# Mutations at a nanobody interface with RuvC

The target is the crossover junction endodeoxyribonuclease RuvC from Planctomycetota.

Target sequence: MCGVDPGLRQTGYGVIIVDDEEDTVRVLDAGVVRCSRGEALSLRLAELAGGFSEVLDDHRVELVAVEEIYSHYSRPRTAILMAHARGVILLEAAQRDIRVIHLPATSVKRHVTGNGRANKEQMQRAVADLLKLNRIPEPPDVADALAIALCAACVVRQPARLALTDNDQLLSH

Starting nanobody, numbered sequentially along the chain: QVQLQESGGGLVQAGGSLRLSCAASGSTVSRYNTTWYRQAPGKQREWVATMLRTGLINYASSVEGRFTLSRDNAKNTVYLQMNSLKPEDTAVYYCNLNRKGEEYWGQGTQVTVSS

Co-folded model of the target and the binder:
């Protein structure tokens, strides 16, 4: 499964496999898809689509997980640009018949750290501990994507609590 | 052609150490994700550890804290340092390089841990 942290400058991704028999989570790949600075929005979205489609195809991804979008006025331009990137991620998954689940940010934090209000450093350290990594992933977008993937793995394994992931619904813009 | 040669296997007593090597030729090892697998007789192949191209390393629960991956780009070689070996670590160990549909395997090296 693939957790995604959308962004137009760089989009974080983390591809994991869960081995239920050994209680082991394997990281198949993790990194960022970068877009060129100063390019028109449509060209940057095309670059993102190309880079992310390679990730989906190379690893035969069966599930994509993203955080839910919340309406929030603190940085509306950033939220709009993130929504464009997120739209590309959903499109590439849908074109491949890959299931998409949407996770509340508080659920991601709670699953990974035990604290729904965990700060950035707590999240990064918890991701490294849970995945038995040699270091905290860099850039931070990669750690965020892996956290989303870890949360998604838990949600999929608990069908009685999948009500949050049954709908592919987005906030209106 | 990318070719992989594992070495460093052998017989060791429980609690001992071995260092496995995976030497690559025909391409640069750092262009790939490197994975070690192991397979005991009559069992399925088991994932041991992966080093991503970026140097991020992820270990199986059964080896975490005992095994360490490293890479020497000058020698085009990946190492698996295996400490505190247990009889259940006995297996043929395989080196794998993969990226973008390319996948290469070594022939394997035997590790035997006596109790």

All structures and outcomes described here are computed predictions, and none has been tested experimentally.

## CDR2 against the target's strand and loop

T54V weakens the modelled interaction. Position 54, in CDR2, hydrogen-bonds to target Arg135 through its backbone, and valine keeps that bond. The mutation replaces a hydroxyl with a methyl group, so the site may prefer a polar side chain, but the contacts give no clear explanation.

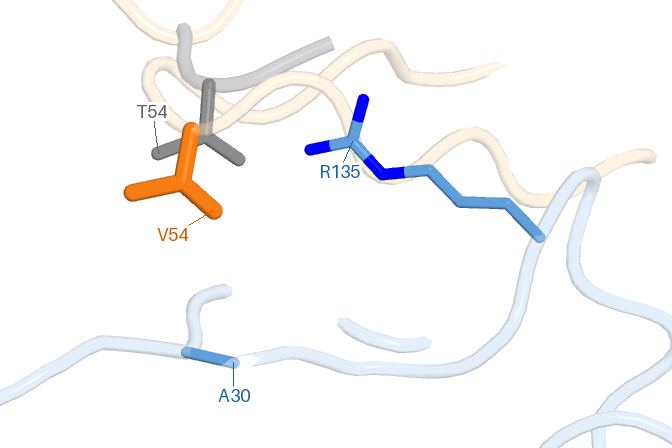
T54V beside target Ala30 and Arg135, with the old side chain in gray, the new one in orange and target residues in blue. Here and below, any dashes link polar atoms that lie close in one sampled model; the text goes by what most predictions agree on, which may be fewer bonds.

With L56Y, the nanobody is far less likely to bind, by the model. Binder Leu56 rests against Leu133 and Pro137 in a target loop, whereas the tyrosine variant cannot be placed reliably. The ring is probably too large for the space that leucine fills.

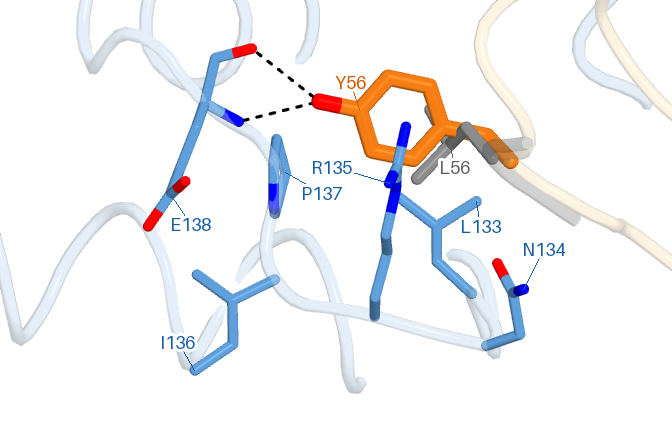
L56Y and the target loop from Leu133 to Glu138.

L52F also makes the predicted interaction much weaker. Binder Leu52 lies against Asp29 and Ala30 on a target strand. The variant has no dependable binding geometry, so a poor fit for the rigid aromatic ring is only an inference.

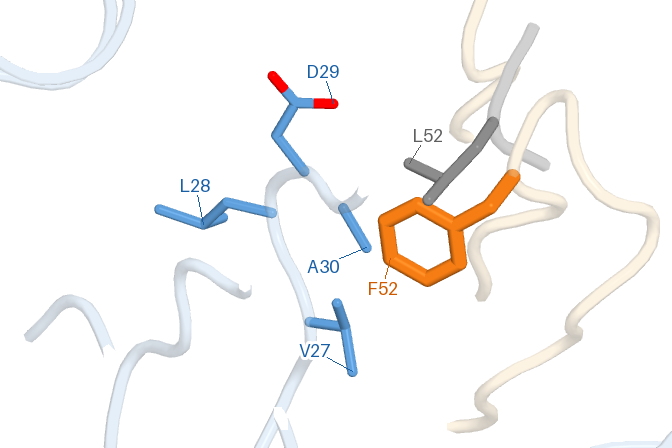
L52F alongside target Val27, Leu28, Asp29 and Ala30.

N58Q strengthens the modelled interaction and becomes the current lead. Like asparagine, glutamine hydrogen-bonds to the backbone of target Val25, Val27 and Leu131 and sits against Arg26, Val27 and Leu133, bridging strand and loop. Its extra methylene may let the amide reach these partners with less strain. Elsewhere, binder Asn33 gains a hydrogen bond to target Asp29, and binder Glu64 forms a salt bridge with target Lys132.

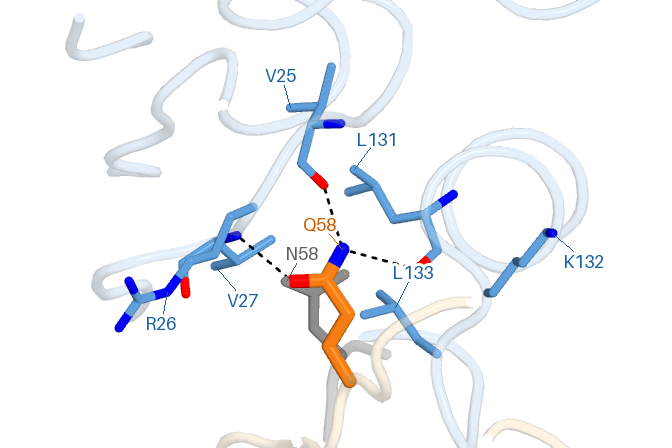
N58Q between target segments Val25 to Val27 and Leu131 to Leu133.

## CDR1, CDR3 and the edge of CDR2

N33K+G101P is less likely to bind than the current lead, by the model. In CDR1, Lys33 keeps the hydrogen bond to the backbone of target Leu28 but loses the one to Asp29. In CDR3, Gly101 only grazes target Asp58, and proline finds no lasting partner. Neighbouring binder Lys100 loses its salt bridge to target Glu54 and ends up near the like charge of target Arg60. Either mutation could be responsible.

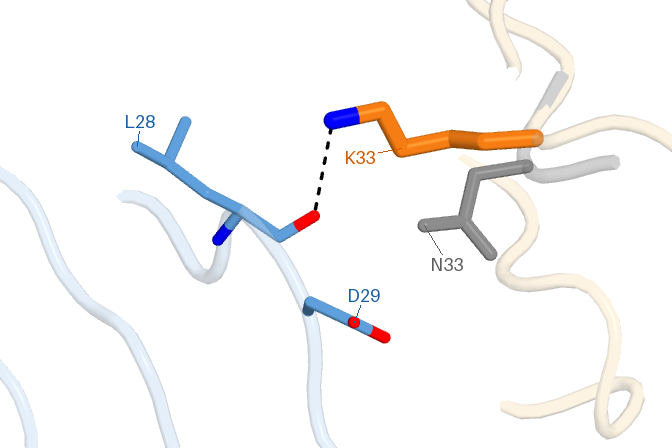
N33K with target Leu28 and Asp29.

Y59W leaves predicted binding about the same and is not kept. The binder's tyrosine brushes target Lys132, while tryptophan leans on target Asn134. The larger ring thus finds a contact without any evident benefit.

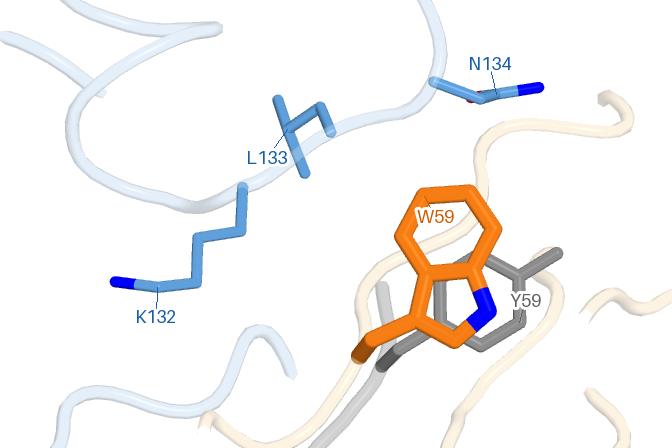
Y59W near target Lys132, Leu133 and Asn134.

## The central CDR2 surface

The modelled interaction gets weaker with R53M+L56N. Binder Arg53 has a marginal contact with target Tyr13, and methionine has no consistent one. Asn56 still touches target Leu133 and adds a hydrogen bond to the backbone of Arg135, but gives up Pro137. That bond may be poor compensation for nonpolar packing, although the two mutations cannot be separated here.

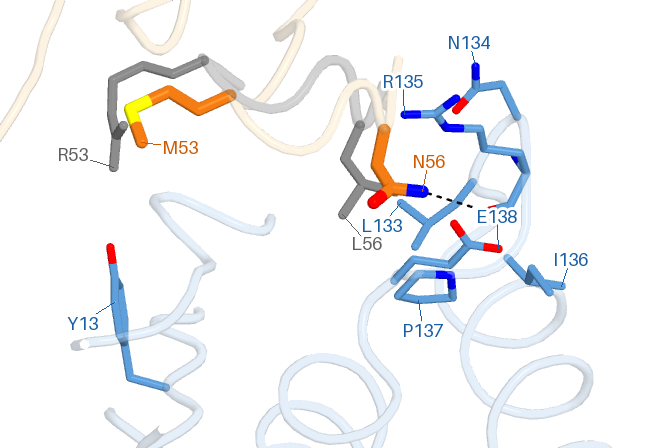
R53M+L56N with target Tyr13 and the loop from Leu133 to Glu138.

L52F, now made on the lead carrying Gln58, lowers the predicted likelihood of binding. This time the ring has a defined position against target Val27, Leu28 and Asp29. Leucine's contact with Ala30 is gone, as is the hydrogen bond from binder Asn33 to the backbone of target Leu28. The added bulk seems to disturb the fit along the strand.

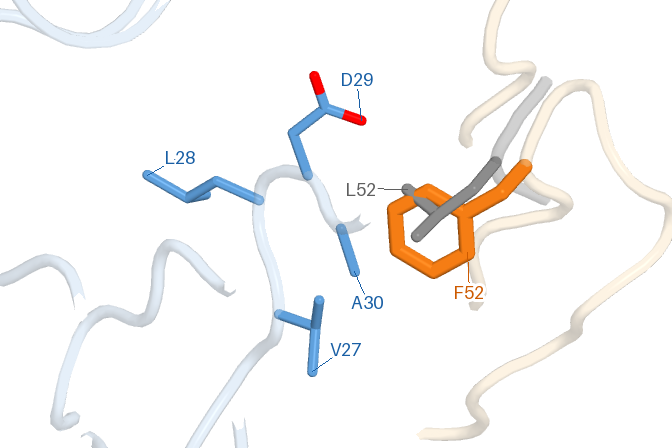
L52F in the Gln58 background, with target Val27 to Ala30.

For L52E+K100Y, the modelled interaction is far weaker, and no reliable complex emerges. Glutamate would put a negative charge where leucine meets target Asp29. Tyrosine removes the positive charge of binder Lys100, which pairs with target Glu54 and lies against Asp58. Both changes look ill suited to these acidic sites, and their separate costs are unknown.

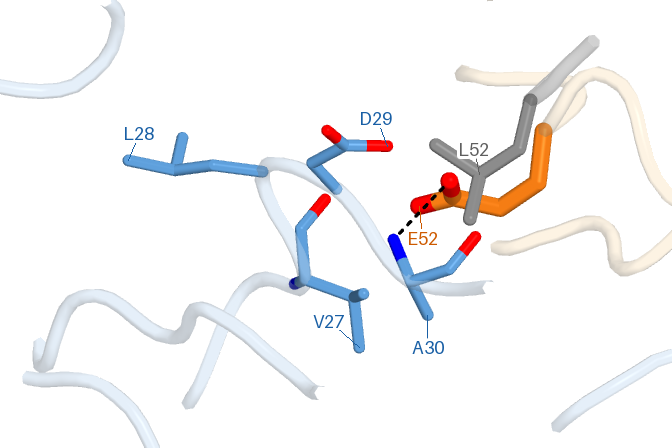
L52E beside the target strand from Val27 to Ala30.

G55D makes no appreciable difference to predicted binding, so the lead keeps glycine. Both residues hydrogen-bond to target Asn134 through the binder's backbone, which may be why an added side chain is tolerated.

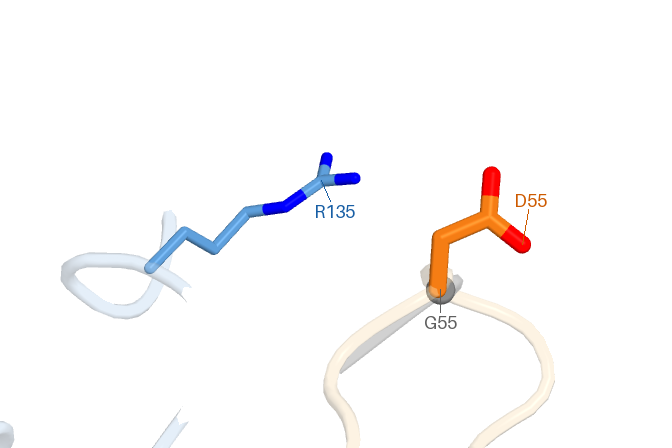
G55D next to target Arg135.

By the model, L56K+I57F is much less likely to bind. In the lead, Leu56 packs against target Leu133 and Pro137, while Ile57 touches target Asn134 and pairs with it backbone to backbone. The variant's placement is too uncertain to assign contacts. A charge at the nonpolar site, a bulky ring next to it, or both could unsettle the grip on this loop.

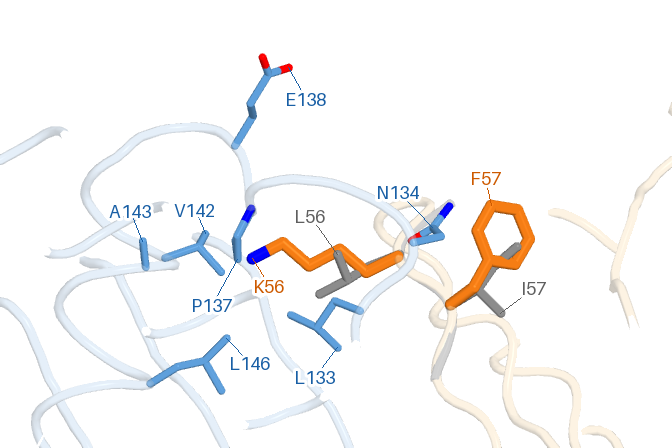
L56K+I57F laid onto the current lead's pose, with target Leu133, Asn134, Pro137, Glu138, Val142, Ala143 and Leu146.

## Backbone hydrogen bonds and the side chains around them

R31S+Q58N gives a weaker modelled interaction. Position 31 in CDR1 has no persistent target contact as either arginine or serine. Asn58 keeps most of glutamine's contacts but here misses the backbone of target Val25. The links from binder Asn33 to target Asp29 and from binder Glu64 to target Lys132 also lose their hydrogen bond and salt bridge, respectively. Both arrived with N58Q, making the reversion the likelier cause, though R31S may contribute.

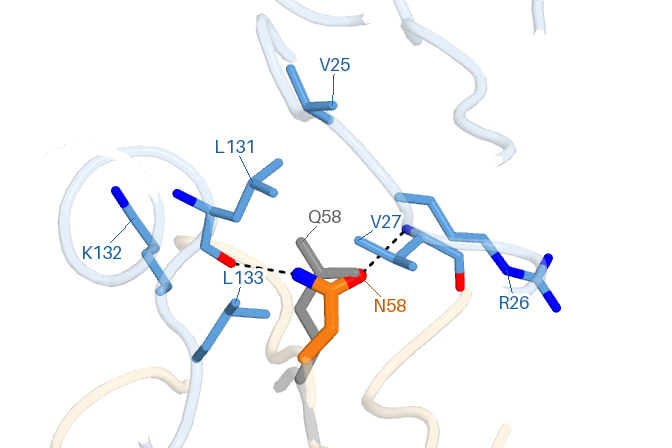
Q58N with target Val25 to Val27 and Leu131 to Leu133.

Predicted binding falls sharply with I57P+Y59R. Pro57 retains a backbone pairing with target Asn134, but proline has no amide hydrogen to donate, and other hydrogen bonding to Asn134 from binder positions 55 and 57 disappears. Arg59 bonds to the backbone of target Lys132, and binder Arg53 gains a salt bridge to target Asp29. These gains apparently cannot offset the losses, although neither mutation is tested alone.

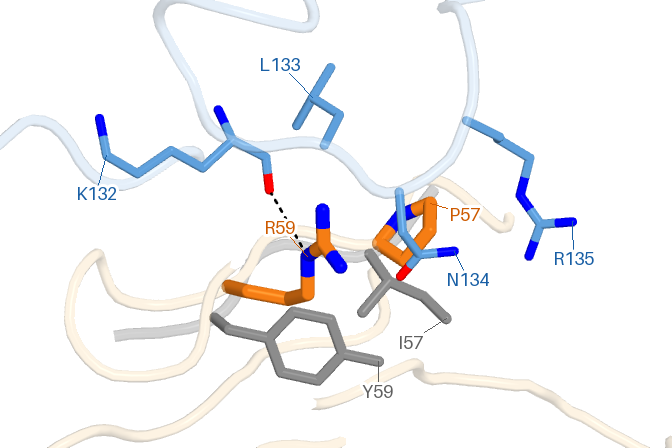
I57P+Y59R along target Lys132 to Arg135.

L56E greatly weakens the modelled interaction. Glutamate stays against target Pro137 and reaches the backbone of Glu138, but leaves Leu133. Binder Gly55 also loses its bond to target Asn134. A carboxylate is probably costly to bury here, and together with L56Y this suggests that the site needs both nonpolar character and moderate size.

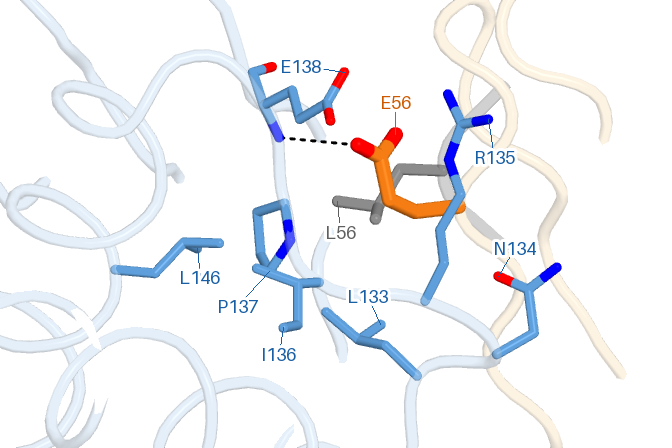
L56E with target Leu133 to Glu138 and Leu146.

R53L leaves the nanobody less likely to bind, by the model. Arginine's faint contact with target Tyr13 disappears, and leucine makes no regular contact in its place. So small a change hardly explains the result, though the earlier variant containing R53M also fits a preference for a polar residue here.

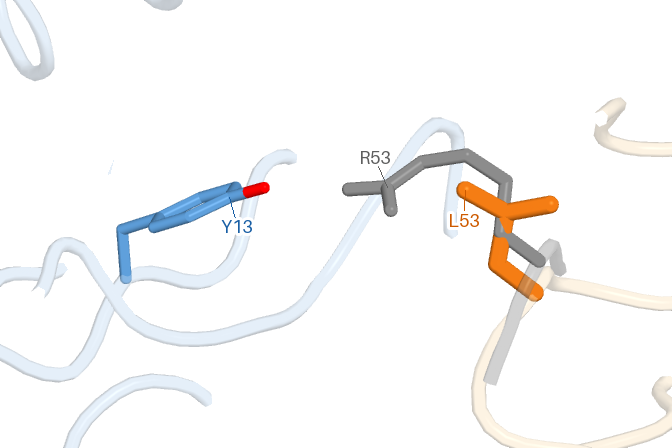
R53L and target Tyr13.

## The binder face opposite target Arg26 to Ala30

With L52A, the modelled interaction becomes much weaker. No trustworthy arrangement of the complex is found, and alanine is presumably too short to cover target Asp29 and Ala30 as leucine does. Since phenylalanine also does worse, the site appears to need an intermediate size.

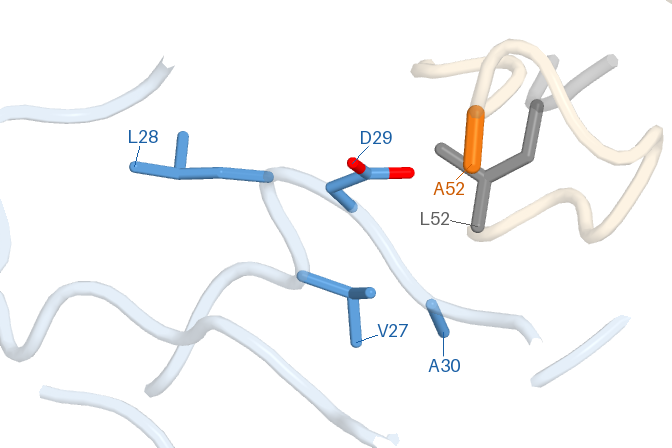
L52A facing target Val27 to Ala30.

T35R+I57V is far less likely to bind, according to the model. Val57 preserves isoleucine's contacts with target Asn134. In CDR1, Thr35 only skims target Arg26, whereas Arg35 hydrogen-bonds to the backbone of target Leu28. Binder Asn33 loses its own bond to that backbone, and framework Tyr37 loses contact with target Arg26. Crowding by the long, charged arginine is plausible, but a cost from valine cannot be excluded.

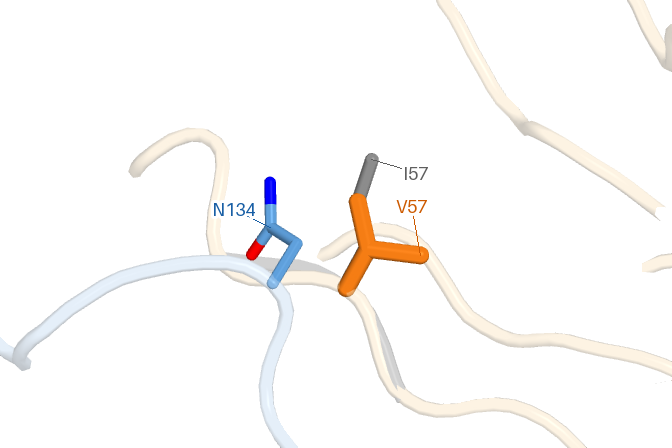
I57V beside target Asn134.

T35P+T50I makes the modelled interaction stronger and takes over as the current lead. Pro35 has no sustained contact with the target. In CDR2, Thr50 is only just within reach of target Arg26 and Val27, while Ile50 packs against Leu28. Binder Lys100 also gains packing against target Glu54. The new hydrophobic contact at Leu28 may explain the gain, but proline could also help by stiffening the binder. Binder Asn33 again loses its bond to Leu28, and Tyr37 its contacts with Arg26, so those interactions appear dispensable in this setting.

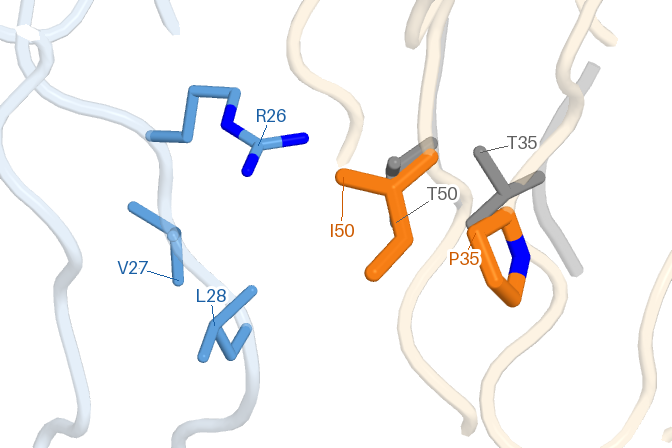
T35P+T50I with target Arg26, Val27 and Leu28.

## The interface as a whole

The best design is T35P+T50I+N58Q. By the model it is far more likely to bind than the starting nanobody, and its interface is predicted with confidence.

Final sequence: QVQLQESGGGLVQAGGSLRLSCAASGSTVSRYNTPWYRQAPGKQREWVAIMLRTGLIQYASSVEGRFTLSRDNAKNTVYLQMNSLKPEDTAVYYCNLNRKGEEYWGQGTQVTVSS

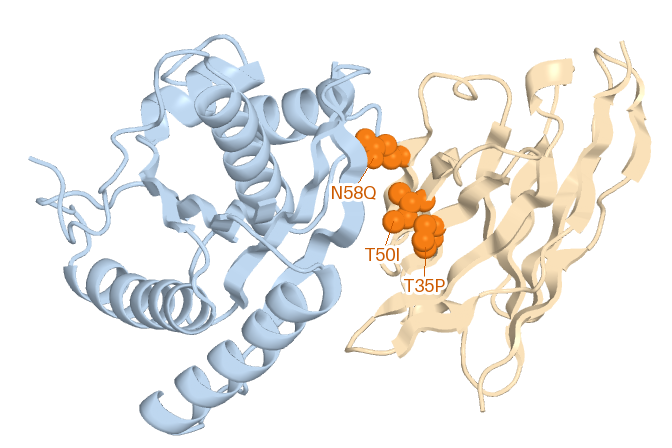
The whole final complex, with the target in pale blue, the binder in pale orange and the side chains changed by T35P+T50I+N58Q as orange spheres.

The predictions favor a binder whose CDR2 spans the target's Val25 to Ala30 strand and its Lys132 to Pro137 loop. Glutamine at binder position 58 joins the two regions better than asparagine does. Leucine is preferred at 52, against target Asp29 and Ala30, and at 56, against the loop near Pro137. The backbone of binder residues 54, 55 and 57 holds target Asn134 and Arg135, with threonine favored over valine at 54 and isoleucine worth keeping at 57. Binder Ile50, in combination with Pro35, adds nonpolar contact with target Leu28.

Around this core, the predictions favor retaining binder Asn33 for target Asp29, Arg53 for target Tyr13, to which it hydrogen-bonds in the final design, and Lys100 beside target Glu54 and Asp58. Aspartate at binder position 55 and tryptophan at 59 are tolerated without benefit. The clearest changes to avoid are aromatic rings at 52 or 56, a very small side chain at 52 and a negative charge at 56. Glutamate at 52, lysine or asparagine at 56, proline or phenylalanine at 57 and arginine at 35 also look unfavorable, though that evidence comes only from paired mutations.